# Exploring a minibinder for a DUF1795 protein

The target is a DUF1795 domain-containing protein from Actinomycetes, possibly a single domain of it.

Target sequence: MSLSTYWLLPPRWSSCPKEEISSILNQAFGSTGDTQDQTTADNTEQDSTSPEGGVIALAVGPIDADYDFTPTLLVLASPIPASTTPAQALADSARSMSDQVPGFRMLEDCEWPARPESSHLRTGIYIQGSVPITACQWAWIHSDGGNDFLLTATATMTTPAFGDLNDDVLAIIMSLEVRNA

The starting design, a helical minibinder of 92 residues: MSRQAKFAEFLQKDGGVEEWMRQLYSADGDSPVEERADWLIEQGNSEEIRKVLEEEGVTKLEFFLLAFKEFPDRPTPEEVVEFIRSIKERFD

Computed backbone of the complex, before any changes:
């Protein structure tokens, strides 16, 4: 069973074909991330053939040349084990975010009053090498006829760029739909 | 746009946000720098401060970064409220 996504990207953001996601994430973390050929359409539907769980969508934003950092918005889906309630899965994911990123400090973990409905927004900061990073993550439950998935949409950007990029990220999040294939 | 541009400029002043975060991440646990950062995070999540932040349209991230730079020592809650209310004058 596959999940697919639909979103509206602002002009400075591009959707990544599923087969290129690993390469793009490696490049965004470890290189200048020069993406001068960015002619991606504003409206993009993701390939619905992704395996159960894992990355179902990725968008990249404008490079921060000061830090050689490419902001990303990454949508992940994780099947919820039968032994775990949806509420437990949401709580576990917040703990995991704090525990798995070295030096992560969570500034906020609150109910989000808009789309995705019944989601939680978590905002945190950390440093990677000398790059100050802000992560904003929306987490919610998506149901597929008796199968529940934990969905997270995580925006990662340099902390100085947050003020410039936040409205773009919110626009994408408000337009994001996850569909059963 | 002008508030976000002024915000970014303020954060880059005097070594920028990377210098603040480097100080935070170079300290051992329970350092005064870490204690101040954690206290400010807690203040931003208190009901009183949360309400003021909502009234002024200031995100918790903006609050943390501005307050960490503004206050070298732990401010009182009243000083924090006054600071948040001053943000429009400084960045509008």

The site on the target spans strands carrying Arg105, Leu107, Glu108, Ile125, Ile127 and Pro132, a helical stretch from Thr159 to Gly163, and nearby loops.

All structures here come from a model, and the effects on binding are predicted from those interfaces rather than measured. Each mutant is made from, and compared with, the best design so far, called the parent sequence. Mutations always refer to the binder.

## 1. Y25M+I41V

Problem: In your opinion, does Y25M+I41V push affinity up or down?

Solution: Down, by prediction, so the starting design stays. Binder Tyr25 hydrogen-bonds to the target backbone at Gly103 and Ile125, while Ile41 rests against target Arg105 and Leu107. The mutant cannot be placed reliably. Losing the tyrosine hydroxyl is a plausible cause, but shortening Ile41 may contribute.

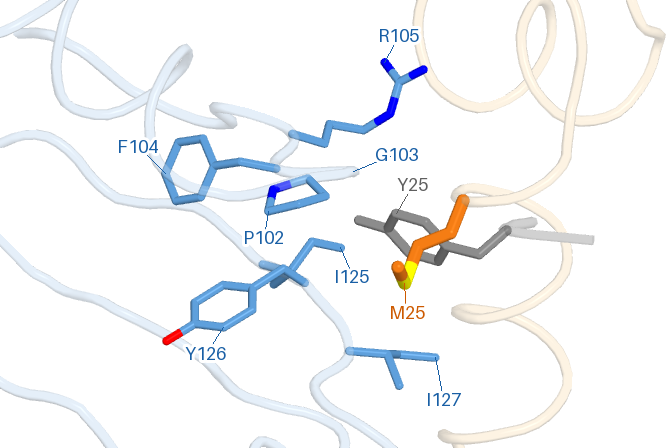
Y25M near target Gly103, Ile125 and Ile127, with the old side chain gray, the new one orange and target residues blue. The close-ups each come from a single predicted structure, whose polar contacts are dashed; only those that persist from model to model count as bonds in the text.

## 2. R22H+K60V

Problem: Any binding penalty from R22H+K60V?

Solution: None; a bonus is predicted, and both mutations enter the parent sequence. On helix 2, His22 settles against target Ile127, which arginine only grazed. On helix 5, Val60 keeps lysine's contact with target Glu108 and adds Leu107. Binder Arg50 also gains a salt bridge to Glu108, perhaps because a competing positive charge is gone.

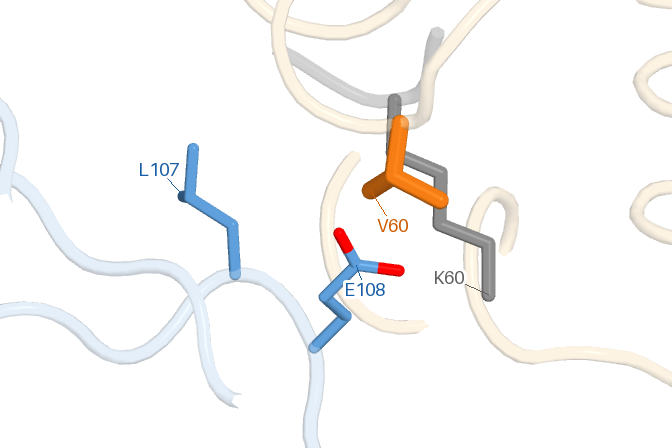
K60V beside target Leu107 and Glu108.

## 3. Q4F+N45I

Problem: How would you describe the impact of Q4F+N45I on binding?

Solution: Negative, the model suggests, and neither mutation is kept. Binder Phe4 touches target Gly163 as glutamine did. Ile45, however, cannot make Asn45's hydrogen bond to the backbone of target Leu107, and binder Arg50 loses its salt bridge. These polar losses probably outweigh a new contact with target Phe162.

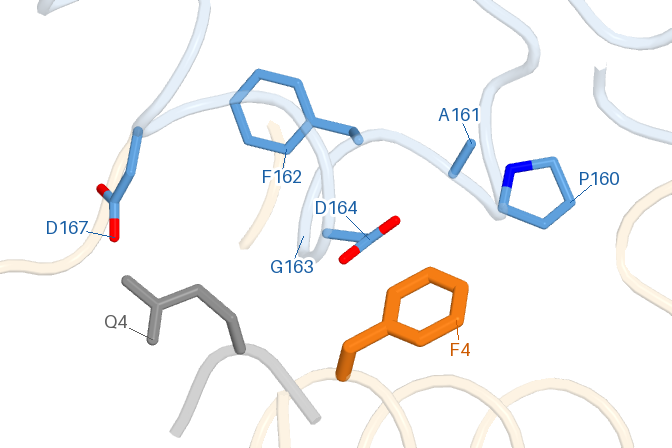
Q4F near target Phe162, Gly163 and Asp167.

## 4. I41M

Problem: Would you expect I41M to move affinity up or down?

Solution: Down, as modelled, so Ile41 stays. This helix 3 residue sits against target Leu107, and with methionine there, no dependable binding arrangement emerges. The compact, branched isoleucine may fit the strand better than a longer, flexible chain.

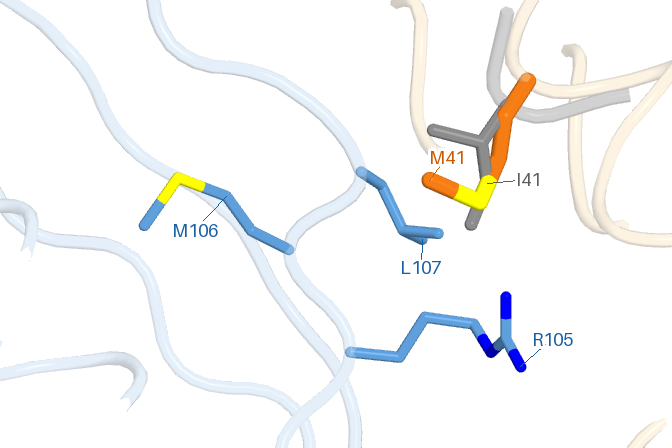
I41M alongside target Arg105, Met106 and Leu107.

## 5. F64Y+L65S

Problem: Does F64Y+L65S carry a binding penalty?

Solution: Yes, a predicted penalty, and the pair is dropped. Binder Phe64, on helix 5, lies against target Leu107 and Ile125. Tyrosine adds a hydrogen bond to the Leu107 backbone but leaves Ile125, while Ser65 gives up leucine's contact with target Thr159. The binder shifts and its Arg50 salt bridge breaks, so the new bond seems poor compensation.

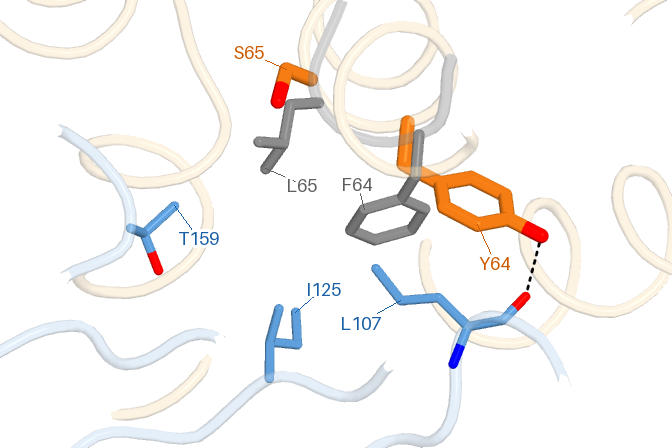
F64Y+L65S with target Leu107, Ile125 and Thr159.

## 6. M21E+D38Y

Problem: What impact might M21E+D38Y have on binding?

Solution: A strongly negative one is predicted, so the parent sequence stands. Binder Met21 nestles among target Ile125, Tyr126, Ile127 and Pro132, and binder Asp38 forms a salt bridge with target Arg105. The mutant's placement is uncertain. Putting a charge on a hydrophobic patch and removing a salt bridge could each be costly.

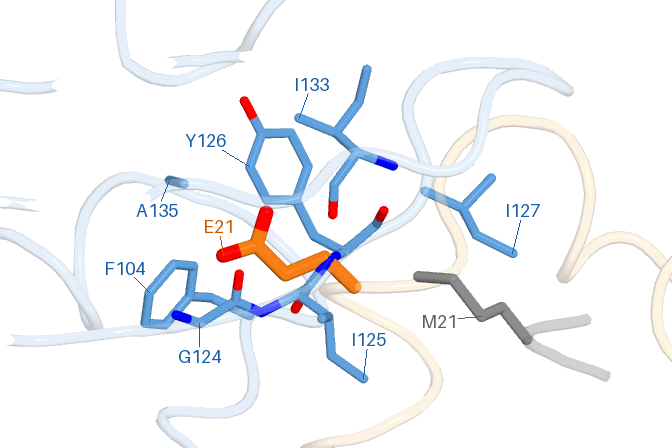
M21E, overlaid on the earlier design's pose, near target Ile125, Tyr126 and Ile127.

## 7. D38E+V60K

Problem: Which way does D38E+V60K push affinity?

Solution: Down, in the prediction, and both mutations are discarded. Binder Glu38 retains aspartate's charge yet loses the salt bridge to target Arg105, suggesting that length matters. Restoring Lys60 removes the contact with target Leu107, and binder Arg50 again lacks its bridge to target Glu108.

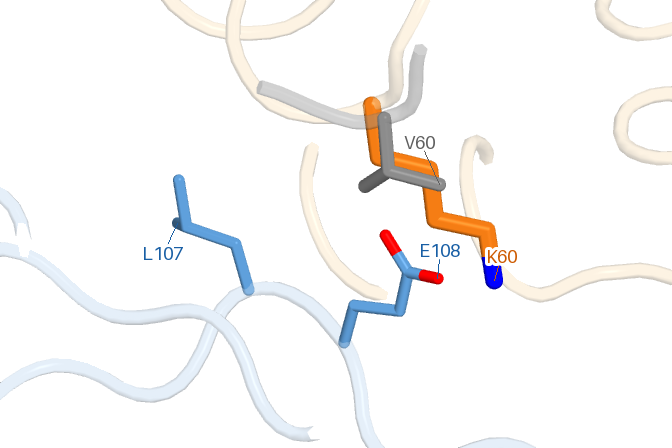
V60K next to target Leu107 and Glu108.

## 8. W20V+E34Q

Problem: Is there a binding cost to W20V+E34Q?

Solution: None; the predicted bonus is large, and this becomes the parent sequence. On helix 3, Gln34 replaces glutamate's salt bridge to target Arg105 with a hydrogen bond, and binder Asn45 gains contact with target Glu108. Neither tryptophan nor valine at binder position 20 touches the target consistently. The contacts do not explain so large a gain, and neither mutation can be credited alone.

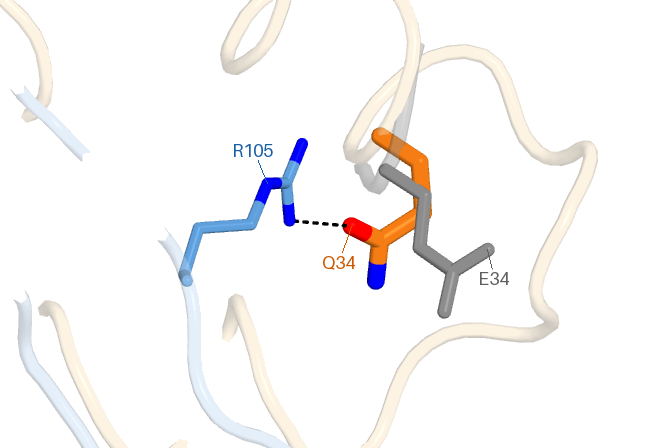
E34Q beside target Arg105.

## 9. R50E+F64L

Problem: How would you rate the effect of R50E+F64L on binding?

Solution: Very negative, by prediction, so neither is retained. Binder Arg50, on helix 4, pairs with target Glu108 and touches Cys110. Glutamate does neither and may be repelled by Glu108. Meanwhile, binder Leu64 still reaches target Leu107 but misses Ile125, which the larger phenylalanine covered.

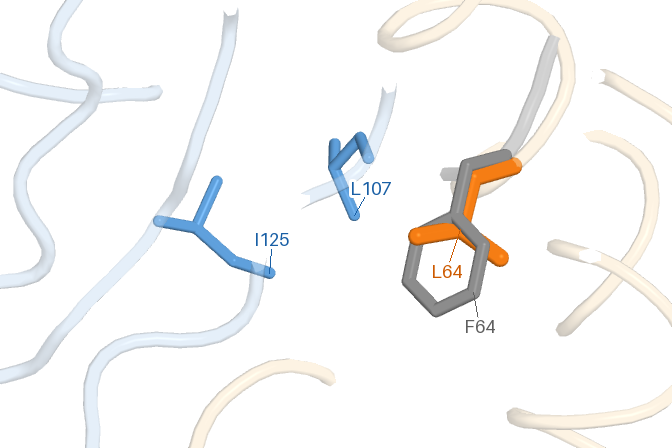
F64L with target Leu107 and Ile125.

## 10. V60A

Problem: Does V60A send affinity up or down?

Solution: Neither direction, the model suggests, and Val60 stays. Alanine keeps the contact with target Glu108 but loses Leu107. That contact therefore looks dispensable here, and the earlier gain from R22H+K60V may owe more to removing lysine or adding histidine.

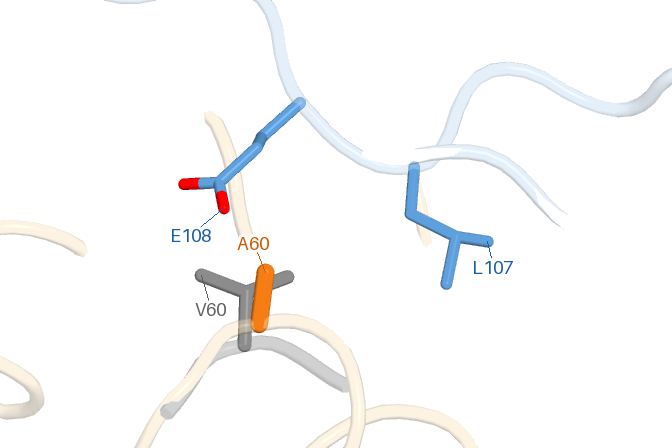
V60A near target Leu107 and Glu108.

## 11. V17M+I41M

Problem: Any penalty to binding from V17M+I41M?

Solution: Yes, a large one is predicted, and the parent sequence is unchanged. On helix 2, Val17 fits against target Pro132, Thr159 and Pro160; methionine loses Pro160. Binder Met41 still meets target Arg105 and Leu107, but Glu18 loses its hydrogen bond to target Tyr67 and Met21 leaves target Ile125. The longer side chains may be displacing their neighbors.

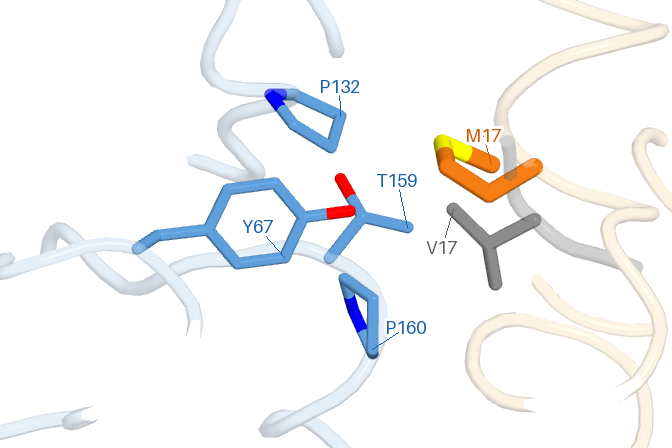
V17M among target Tyr67, Pro132, Thr159 and Pro160.

## 12. Q4H+A8T

Problem: How would you sum up the impact of Q4H+A8T on binding?

Solution: Negligible, as computed, so the pair is not adopted. On helix 1, His4 sits more firmly against target Gly163 than glutamine did. Thr8 exchanges alanine's Gly163 contact for packing and a backbone hydrogen bond at target Pro160. That bond may only repay the cost of taking a hydroxyl out of water.

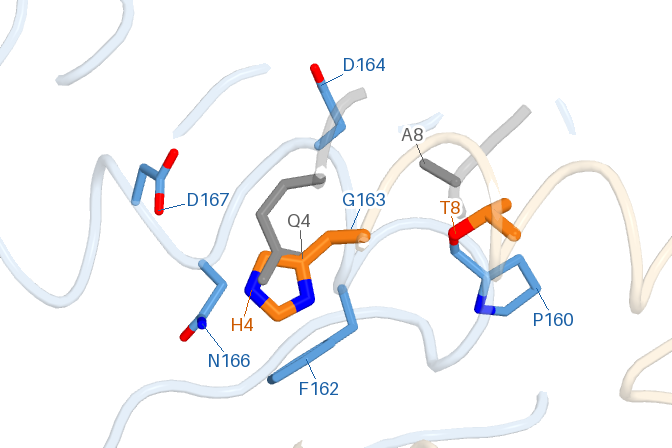
Q4H+A8T near target Pro160, Gly163 and Asp167.

## 13. L24Y+Q34Y

Problem: Up or down: where does L24Y+Q34Y take affinity?

Solution: Down, according to the model, and both are set aside. Binder Leu24 only brushes target Arg105 and Ile125, and Tyr24 keeps just the glancing Arg105 contact. Tyr34 loses glutamine's hydrogen bond to Arg105 and finds no lasting partner. The rings apparently add bulk without useful packing.

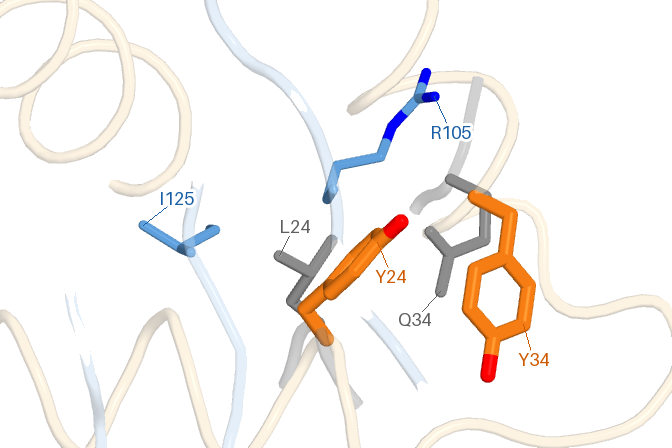
L24Y+Q34Y with target Arg105 and Ile125.

## 14. L61F

Problem: Does binding pay a price for L61F?

Solution: Yes, a steep predicted price, so Leu61 remains. This helix 5 leucine sits among target Leu107, Thr134, Thr159 and Phe162. Phenylalanine keeps those partners and adds Thr123, but binder Val17 parts from target Pro132 and binder Thr59 from Phe162. The ring may be too large, wedging other parts of the interface apart.

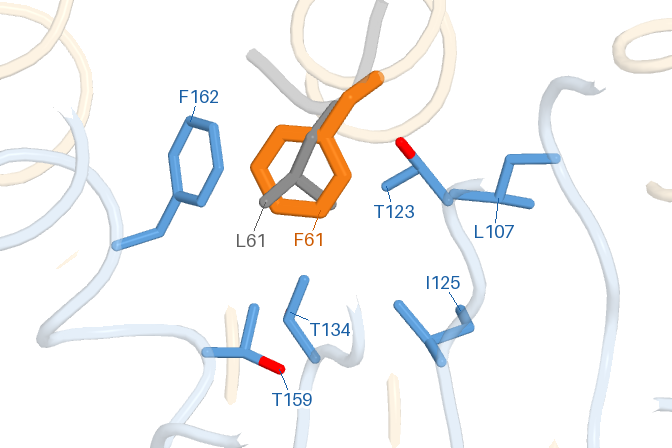
L61F among target Leu107, Thr123, Thr134, Thr159 and Phe162.

## 15. Q12R

Problem: What effect would you expect Q12R to have on binding?

Solution: A positive one is predicted, and Arg12 joins the parent sequence. On helix 1, Gln12 hydrogen-bonds to the backbone of target Pro160. Arginine gives up that bond but stays against the proline and forms salt bridges with target Asp64 and Asp66. Its reach and positive charge appear well matched to this acidic loop.

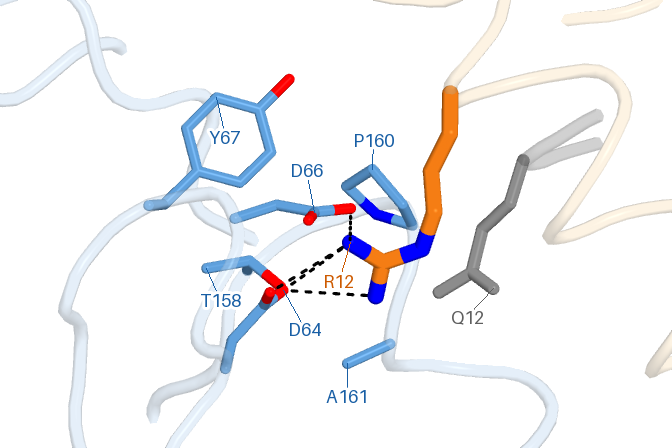
Q12R near target Asp64, Asp66 and Pro160.

## 16. E18L

Problem: In your view, does E18L raise or lower affinity?

Solution: It lowers predicted affinity, so Glu18 is kept. This helix 2 glutamate hydrogen-bonds to target Tyr67, whereas leucine leans on target Pro132. The nonpolar contact seems to be worth less than the bond it replaces.

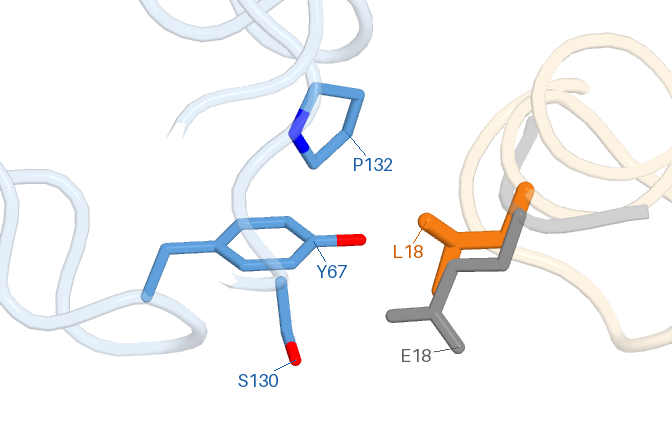
E18L with target Tyr67 and Pro132.

## 17. A37L+I41L

Problem: Would A37L+I41L incur a binding penalty?

Solution: Yes, a heavy one in the model, and neither is carried forward. On helix 3, Leu37 presses against target Arg105, which alanine scarcely reached, while Leu41 keeps target Leu107 but loses Arg105. Binder Asp38 loses its salt bridge, although the backbone of binder Leu24 gains a hydrogen bond to Arg105. Some contacts with target Thr159 and Pro160 also disappear, suggesting that the disturbance spreads.

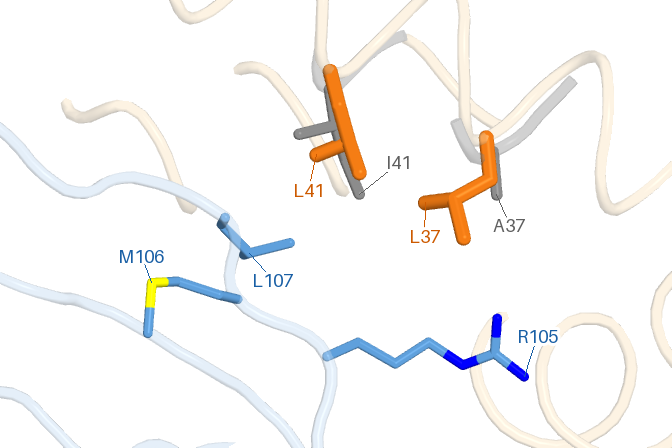
A37L+I41L alongside target Arg105, Met106 and Leu107.

## 18. L24M+I41V

Problem: How would you describe what L24M+I41V does to binding?

Solution: The predicted effect is negative, and the parent sequence holds. Binder Met24 makes fuller contact with target Arg105 than leucine did, but Val41, a carbon smaller than isoleucine, loses Arg105 and keeps only target Leu107. The loss at position 41 plausibly dominates, though valine is never tested alone.

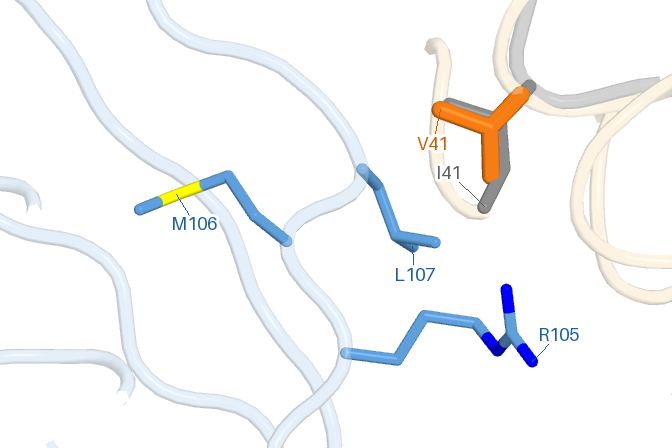
I41V near target Arg105, Met106 and Leu107.

## The resulting design

The best design overall is mutant 15, which carries Q12R+W20V+R22H+E34Q+K60V. It is predicted to bind far better than the starting design, and its interface is modelled with confidence.

Final sequence: MSRQAKFAEFLRKDGGVEEVMHQLYSADGDSPVQERADWLIEQGNSEEIRKVLEEEGVTVLEFFLLAFKEFPDRPTPEEVVEFIRSIKERFD

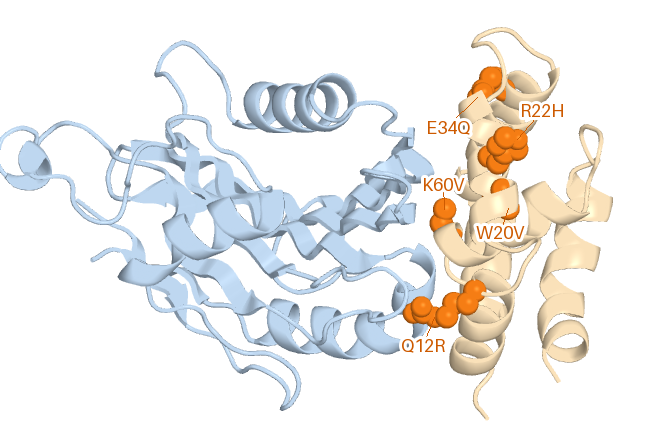
The whole final complex, with the target pale blue, the binder pale orange and side chains that differ from the start as orange spheres.

## What this target wants from a binder

The predictions favor a closely fitted hydrophobic center. Binder Met21 covers target Ile125, Ile127 and Pro132, while binder Ile41 and Phe64 meet target Leu107. Binder Val17 and Leu61 lie against the target helix that begins at Thr159. Shape appears to count, since methionine at 41 and phenylalanine at 61 are each unfavorable alone.

Around that center, they favor polar groups that reach specific partners: binder Arg12 for target Asp64 and Asp66, Arg50 for target Glu108, Gln34 and Asp38 for target Arg105, and Glu18 for target Tyr67. Binder Tyr25 and Asn45 supply hydrogen bonds to the target backbone, and a small, uncharged valine or alanine serves at position 60. Among the polar residues, only positions 12 and 18 are tested singly, so the others are less certain.

The predictions argue against enlarging well-fitted central residues, trading hydrogen bonds for hydrophobic bulk, and placing acids against the target's hydrophobic patch or Glu108. They tend to reward a new contact when it complements the target's chemistry and leaves the surrounding interface largely intact.